Designing a minibinder against a DUF7793 protein

How do you cover a greasy patch that has charges and exposed backbone around its rim? That is the problem posed by our target, a DUF7793 domain-containing protein from a Flavobacteriales bacterium. Every structure here is computed, and every judgment of binding is inferred from those predictions, with nothing measured.

The target sequence: MAPGETIEVRLAVLQLRADGIVEIRFKPGLTTDVAGVQEVVTARRRICGSGPRRVMVVLAPDVDFELGTTTTDTAPMVADRTVAEATVATTALNEKLARMYYDYIRHPFPTSVHTSEAEAVAWLLQQT

Our starting binder, of 66 residues: MKRRSQLTPEERREFEETYARVVTEAFRILFGLKREIKATGSEELEEAVLALADAFSPIIRAMAAL

In silico complex, binder last:
């Protein structure tokens, strides 16, 4: 995939940034379900290409999940495409929920939670 | 208390089921409360829910370490 290229799926817009970070920006007003996550994972694998990439996940402030989605482990499906993953959570509750997710779902790559995109990008660019 | 690696297969299965249930219920409770915060605009409810979320994190980490 070329820098600036986007893939839109039901739940999110994915973009390969000029800095090589894959941005996954979740849309507001939607409930995240397992089928929607599978679409995001498929698009993530495609936009990473032969990878691996640094990945930034941006949560919508109103993010909501169908029961079972938050305990589904997708890390194995993207591990070979991922250097590190950062989640941006701009509300305090979303930050805590993201930290709980990473506490439960152990990832085979570094993960981090940030309250701003700038902090997430800075952290990701330090990962090798 | 036994570490996870010292459990019989039956004990391990029971522990993993409990762990998954605790985490699932924690998320269900917190997302339900998140929806209620949005519906009411209650700052007092939001502060209480943030404290509840802070309490779940160390429980999850402690169970993960067993």
């Amino acid at each position: 995939m070329a820098p600036g290229e986007t893939i839109e799926v039901r739940l999110a817009v994915l973009q390969l940034r000029a800095d090589g970070i894959v941005e996954i920006r979740f849309k507001p007003g939607l409930t995240t379900d397992v089928a929607g996550v599978q679409e995001v994972v498929t698009a993530r694998r495609r936009i990473c290409g032969s990878g691996p990439r640094r990945v930034m996940v941006v949560l919508a402030p109103d993010v909501d999940f169908e029961l079972g989605t938050t305990t589904t482990d997708t890390a194995p499906m993207v591990a070979d495409r991922t250097v590190a993953e950062a989640t941006v959570a701009t509300t305090a509750l979303n930050e805590k929920l993201a930290r709980m997710y990473y506490d439960y779902i152990r990832h085979p790559f570094p993960t981090s939670v940030h309250t701003s995109e700038a902090e997430a990008v800075a952290w990701l660019l330090q990962q090798t | 208390m036994k570490r996870r690696s010292q459990l019989t297969p039956e004990e391990r299965r029971e522990f993993e089921e409990t762990y998954a249930r605790v985490v699932t219920e924690a998320f269900r409770i917190l997302f339900g409360l998140k929806r209620e915060i949005k519906a009411t605009g209650s700052e007092e409810l939001e502060e209480a829910v943030l404290a509840l979320a802070d309490a779940f994190s160390p429980i999850i980490r402690a169970m993960a370490a067993l």

The binder's first helix lays F27, L30 and F31 around target L97, while its K34 and R35 reach a target loop. Its second helix follows the target helix from A92 to Y104, forming salt bridges with target K96 and D103. Each step mutates the best binder so far, which we call the baseline.

Step 1. We begin with Y to Q at position 19, D to A at 54 and R to M at 61. Predicted binding is much weaker. The second helix loses its salt bridges to target K96 and D103, and the glutamine only grazes target Y104. The lost charge pairs are plausible causes, though no mutation is tested alone.

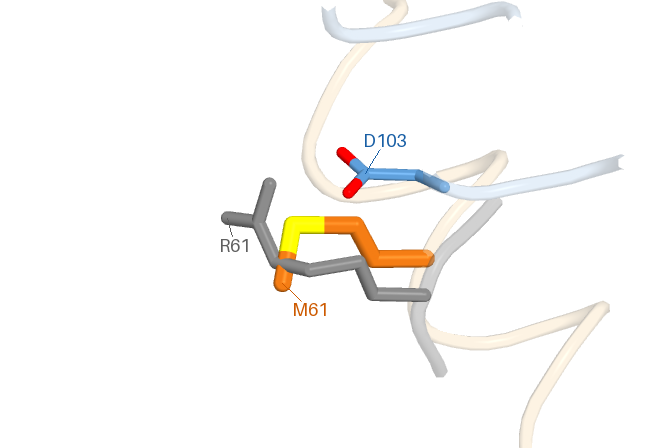
R to M at position 61 beside target D103, with the old side chain gray, the new one orange and the target blue. Only one of the repeated predictions is pictured each time, with dashes for its possible hydrogen bonds; only those that persist from model to model count as bonds in the text.

Step 2. In the second helix, we try L to D at position 50 and D to Q at 54. The model finds binding far less likely. The salt bridge to target K96 moves from position 54 to 50, but the leucine's packing against target A92 and L93 disappears. A relocated charge apparently cannot replace that nonpolar cover.

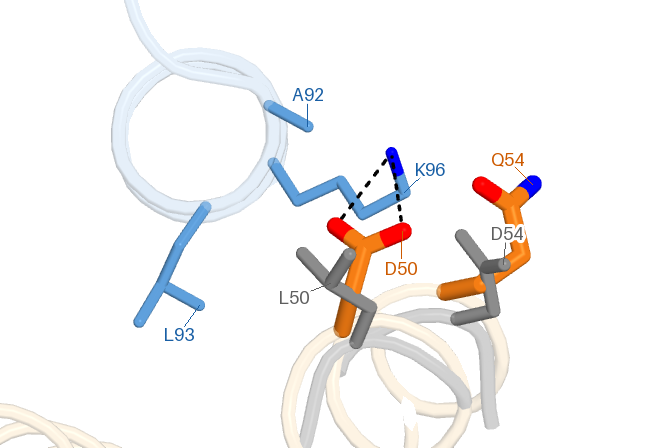
L to D at position 50 and D to Q at 54, with target A92, L93 and K96.

Step 3. Next come Y to F at position 19, F to L at 56 and A to M at 64, together predicted to be neutral. The first two preserve contact with target Y104 and M100 respectively. The methionine reaches target Y104 and R106, with no net benefit, so the baseline stays.

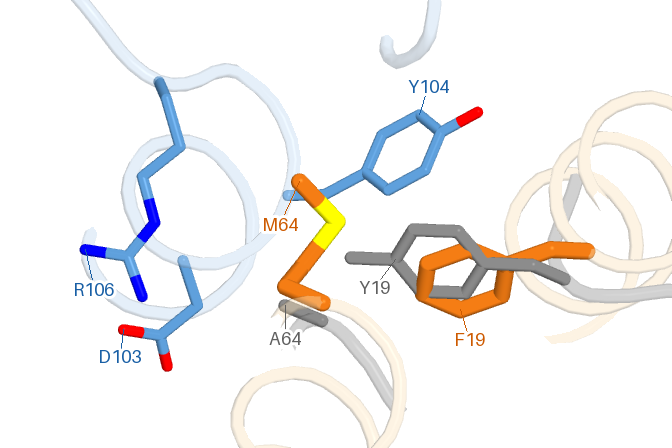
A to M at position 64 and Y to F at 19, near target D103, Y104 and R106.

Step 4. L to Y at position 50, with A to L at 64, is predicted to be strongly deleterious. Tyrosine meets target A92, L93 and K96 just as leucine does, and position 64 remains peripheral. The contacts offer no clear explanation, though the ring may fit less well.

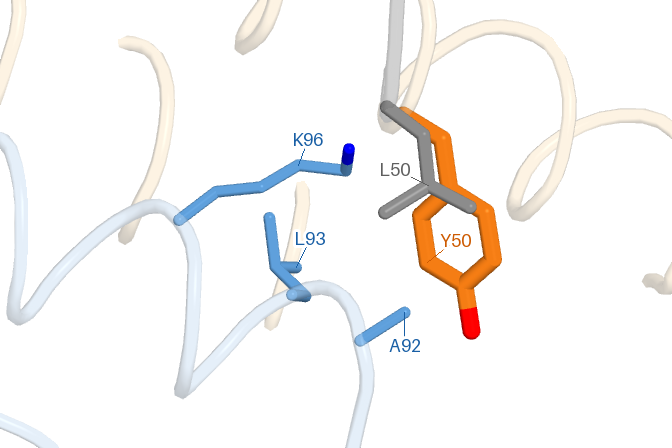
L to Y at position 50, against target A92, L93 and K96.

Step 5. With K to W at position 34 and I to F at 60, predicted binding falls sharply. Position 60 keeps its partners. The lysine, however, donates hydrogen bonds to the backbone of target P61 and V63 while its carbon chain lies against L93 and L97. Tryptophan retains only the L93 contact, suggesting that bulk cannot do both jobs.

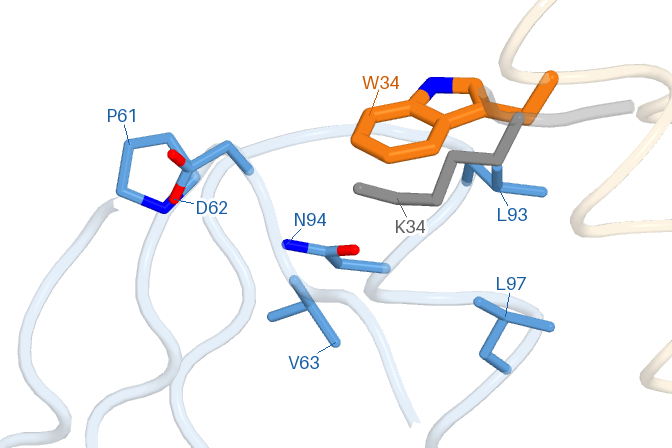
K to W at position 34, among target P61, V63, L93 and L97.

Step 6. Now take L to Y at position 30 and I to L at 60. The design is less likely to bind, by the model. Both positions keep their packing partners, and the tyrosine adds a hydrogen bond to the backbone of target L93. But binder K34, one turn away, trades target P61 and L97 for N94, perhaps nudged by the ring.

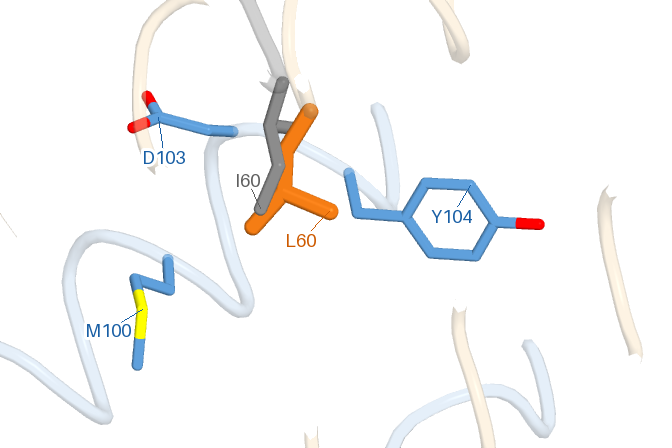
I to L at position 60, with target M100, D103 and Y104.

Step 7. The first helix receives F to H at position 27, F to K at 31 and K to L at 34. Predicted binding is far weaker. The binder cannot be placed reliably, so its new contacts are unknown. We can only infer the cost of making nonpolar positions polar while removing the amine that holds the target loop.

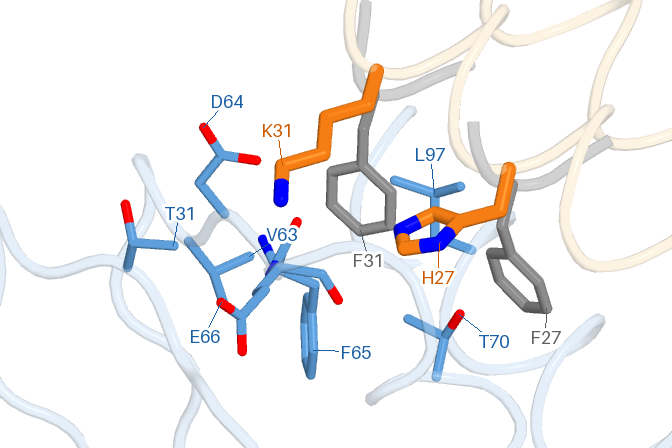
F to H at position 27 and F to K at 31, overlaid on the baseline pose near target F65, T70 and L97.

Step 8. Here we have A to Y at position 20, F to M at 27 and K to N at 34, and the predicted effect is strongly deleterious. The tyrosine finds target T71, but positions 27 and 34 both lose target L97. The backbone hydrogen bonds go too, presumably because asparagine is too short.

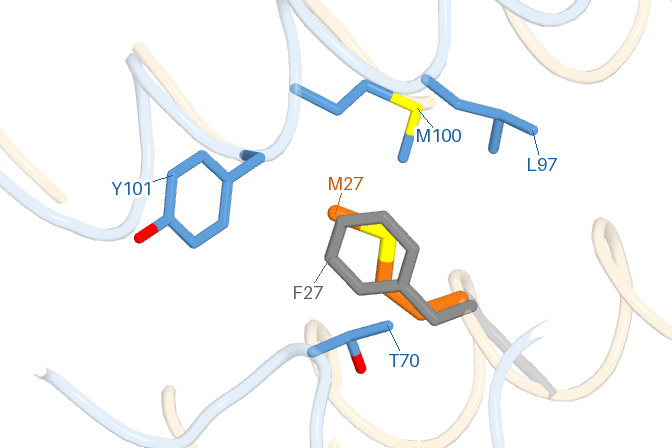
F to M at position 27, among target T70, L97, M100 and Y101.

Step 9. A to K at position 55 and P to A at 58 make predicted binding stronger. Neither position holds steady contact with the target, before or after, and binder I60 actually loses its packing, so contacts do not explain the gain. Replacing a proline may stabilize the second helix, although the lysine could also contribute. Both mutations enter the baseline.

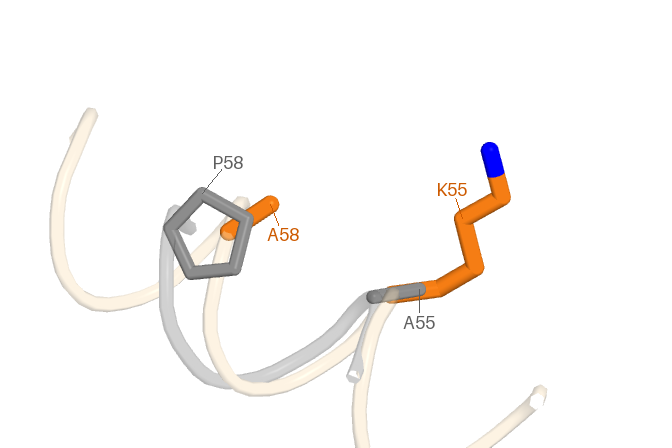
A to K at position 55 and P to A at 58, with no target residue close enough to draw.

Step 10. After R to Q at position 35 and A to M at 53, the model rates binding much less likely. The salt bridge to target D64 is gone. Where alanine touches target K96, methionine also spreads over L93, L97 and M100, while binder K34 loses target P61 and L97. The added bulk may crowd its neighbors.

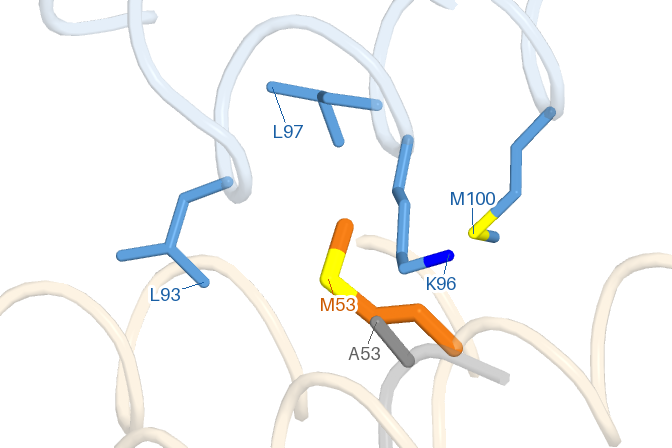
A to M at position 53, against target L93, K96, L97 and M100.

Step 11. R to K at position 3, Y to Q at 19 and F to L at 31 leave predicted binding about the same. Position 3 lies in a loop outside the interface, and the glutamine still meets target Y104. The leucine keeps target F65 but gives up D64, T70 and L97, while binder I60 regains its packing, possibly compensating. None is carried forward.

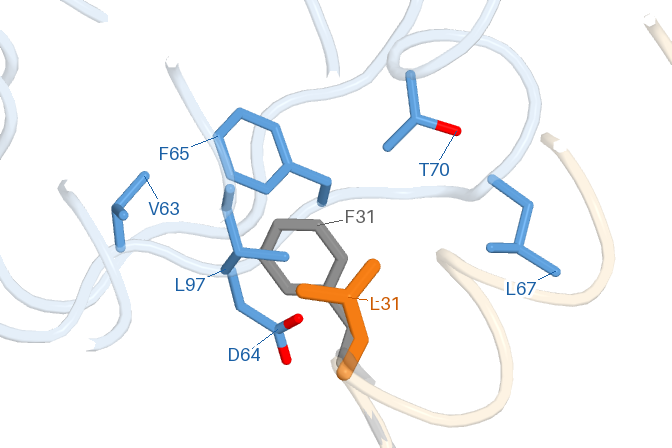
F to L at position 31, near target D64, F65, T70 and L97.

Step 12. Along the second helix come L to H at position 50, D to Y at 54 and S to P at 57. Binding becomes far less likely, by the model. Of the leucine's partners, histidine keeps only target A92, and the salt bridge to target K96 vanishes. Proline, lacking a backbone NH, may also strain the helix.

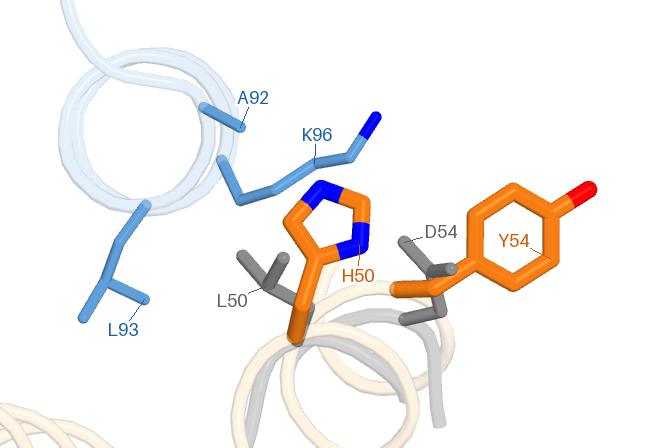
L to H at position 50 and D to Y at 54, with target A92, L93 and K96.

Step 13. Consider V to L at position 23 with F to V at 27. Predicted binding weakens greatly. The leucine adds target M100, but the valine reaches only target T70, whereas phenylalanine also spans L97, M100 and Y101. The center of the interface is probably left underfilled.

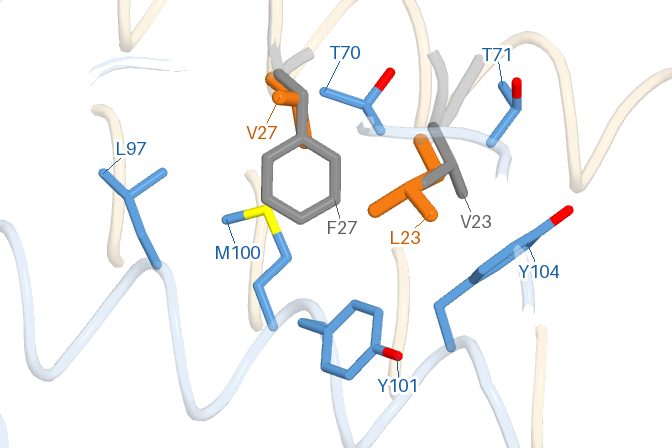
F to V at position 27 and V to L at 23, near target T70, L97, M100 and Y101.

Step 14. Pairing A to M at position 20 with L to Q at 50 is predicted to be highly deleterious. Methionine gains packing against target T71 and Y104, while glutamine lets go of target L93. Again, position 50 appears to suit an aliphatic side chain.

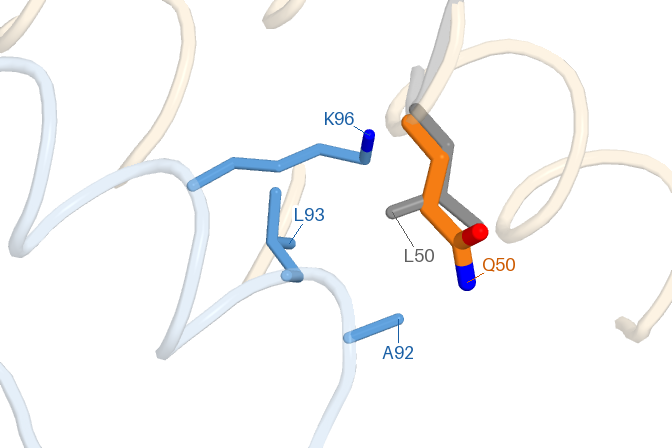
L to Q at position 50, beside target A92, L93 and K96.

Step 15. With Y to E at position 19, F to Y at 56 and L to V at 66, the design is more likely to bind, by the model. Glutamate still rests against target Y104, tyrosine loosens the contact with target M100, and the terminal residue makes no lasting contact. Binder I60 returns to target M100, D103 and Y104, but it also does so in step 11 without benefit, so the cause is unclear. All three join the baseline.

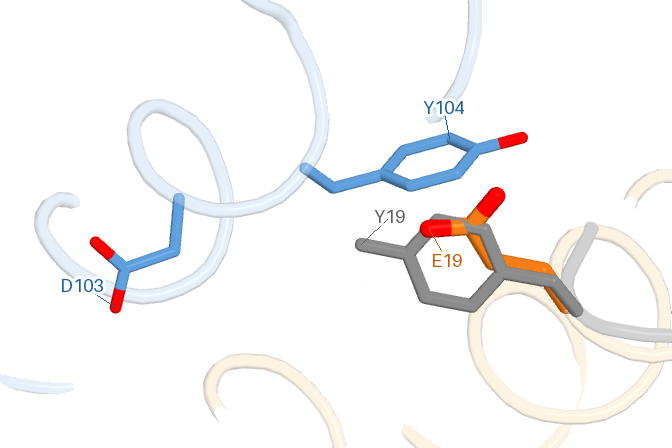
Y to E at position 19, near target D103 and Y104.

Step 16. K to L at position 34 and R to Y at 35 give much weaker predicted binding. No dependable bound arrangement emerges. In the baseline, these first-helix residues form hydrogen bonds to target P61, V63 and N94 and a salt bridge to D64, so replacing both probably releases the target loop.

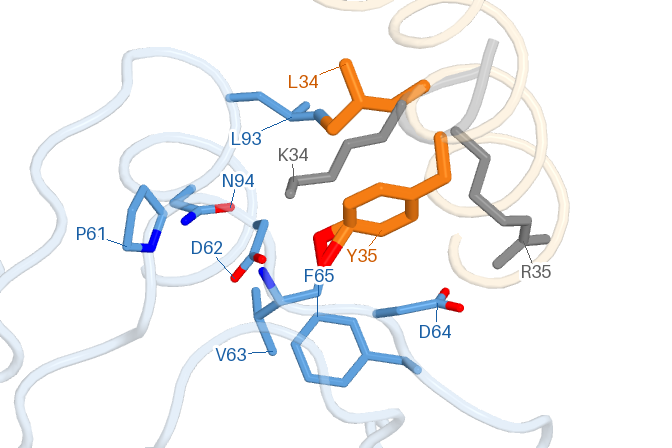
K to L at position 34 and R to Y at 35, by target P61, V63, D64 and N94.

Step 17. For F to L at position 27 and I to L at 37, predicted binding is weaker. Position 37 only brushes target L93 either way. Leucine at 27, like valine earlier, keeps just target T70, suggesting that this position needs the ring's reach as well as its hydrophobicity.

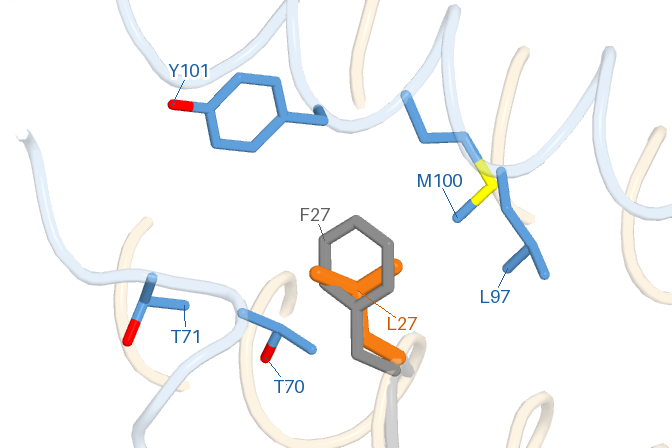
F to L at position 27, among target T70, L97, M100 and Y101.

Step 18. A to I at position 26 and L to P at 30 are predicted to be strongly deleterious. Position 26 stays at the fringe of target M100, and position 30 loses that residue. Binder F31 and K34 also shed contacts, as we might expect if proline distorts the first helix.

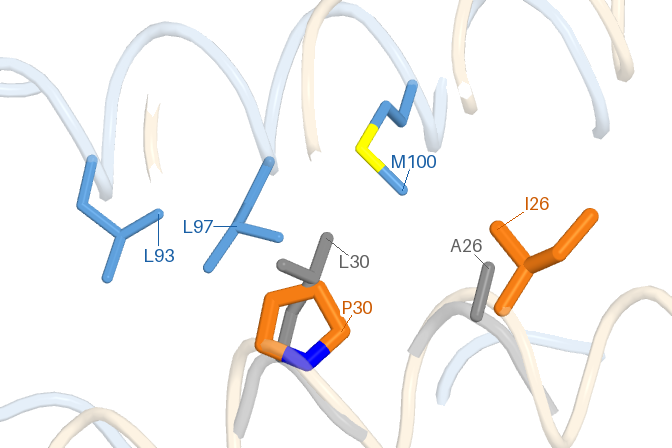
L to P at position 30 and A to I at 26, with target L93, L97 and M100.

The best design overall carries the mutations of steps 9 and 15. It has a confidently modelled interface and stronger predicted binding than the start.

Its sequence: MKRRSQLTPEERREFEETEARVVTEAFRILFGLKREIKATGSEELEEAVLALADKYSAIIRAMAAV

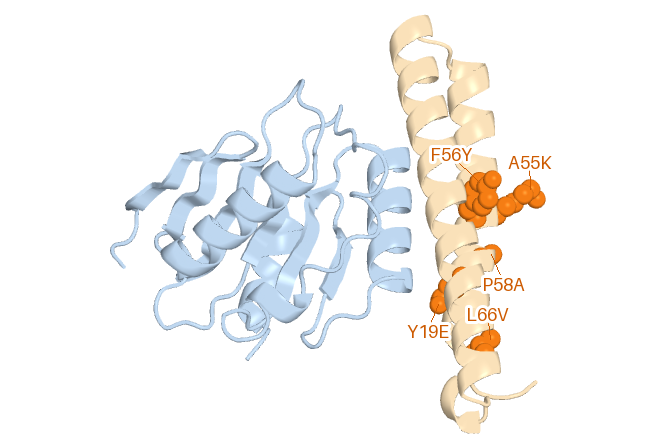
The final complex, with the target pale blue, the binder pale orange and side chains that differ from the start as orange spheres.

So what does this target want? Because mutations come in groups, our reading of each position is an inference. At the center, the predictions favor a binder with phenylalanine at 27 and leucine at 30 over target L97 and M100, and leucine at 50 over target A92 and L93. They favor lysine at 34, long enough to cross the nonpolar surface and bond to the loop backbone. Around the rim they favor complementary charges: binder R35, D54 and R61 opposite target D64, K96 and D103.

Binder positions 19 and 56 accept several side chains, and 31 can accept leucine. The predictions argue against shrinking 27, putting polar or aromatic residues at 50, adding bulk at 30 or 53, replacing the lysine at 34, and placing proline within either helix.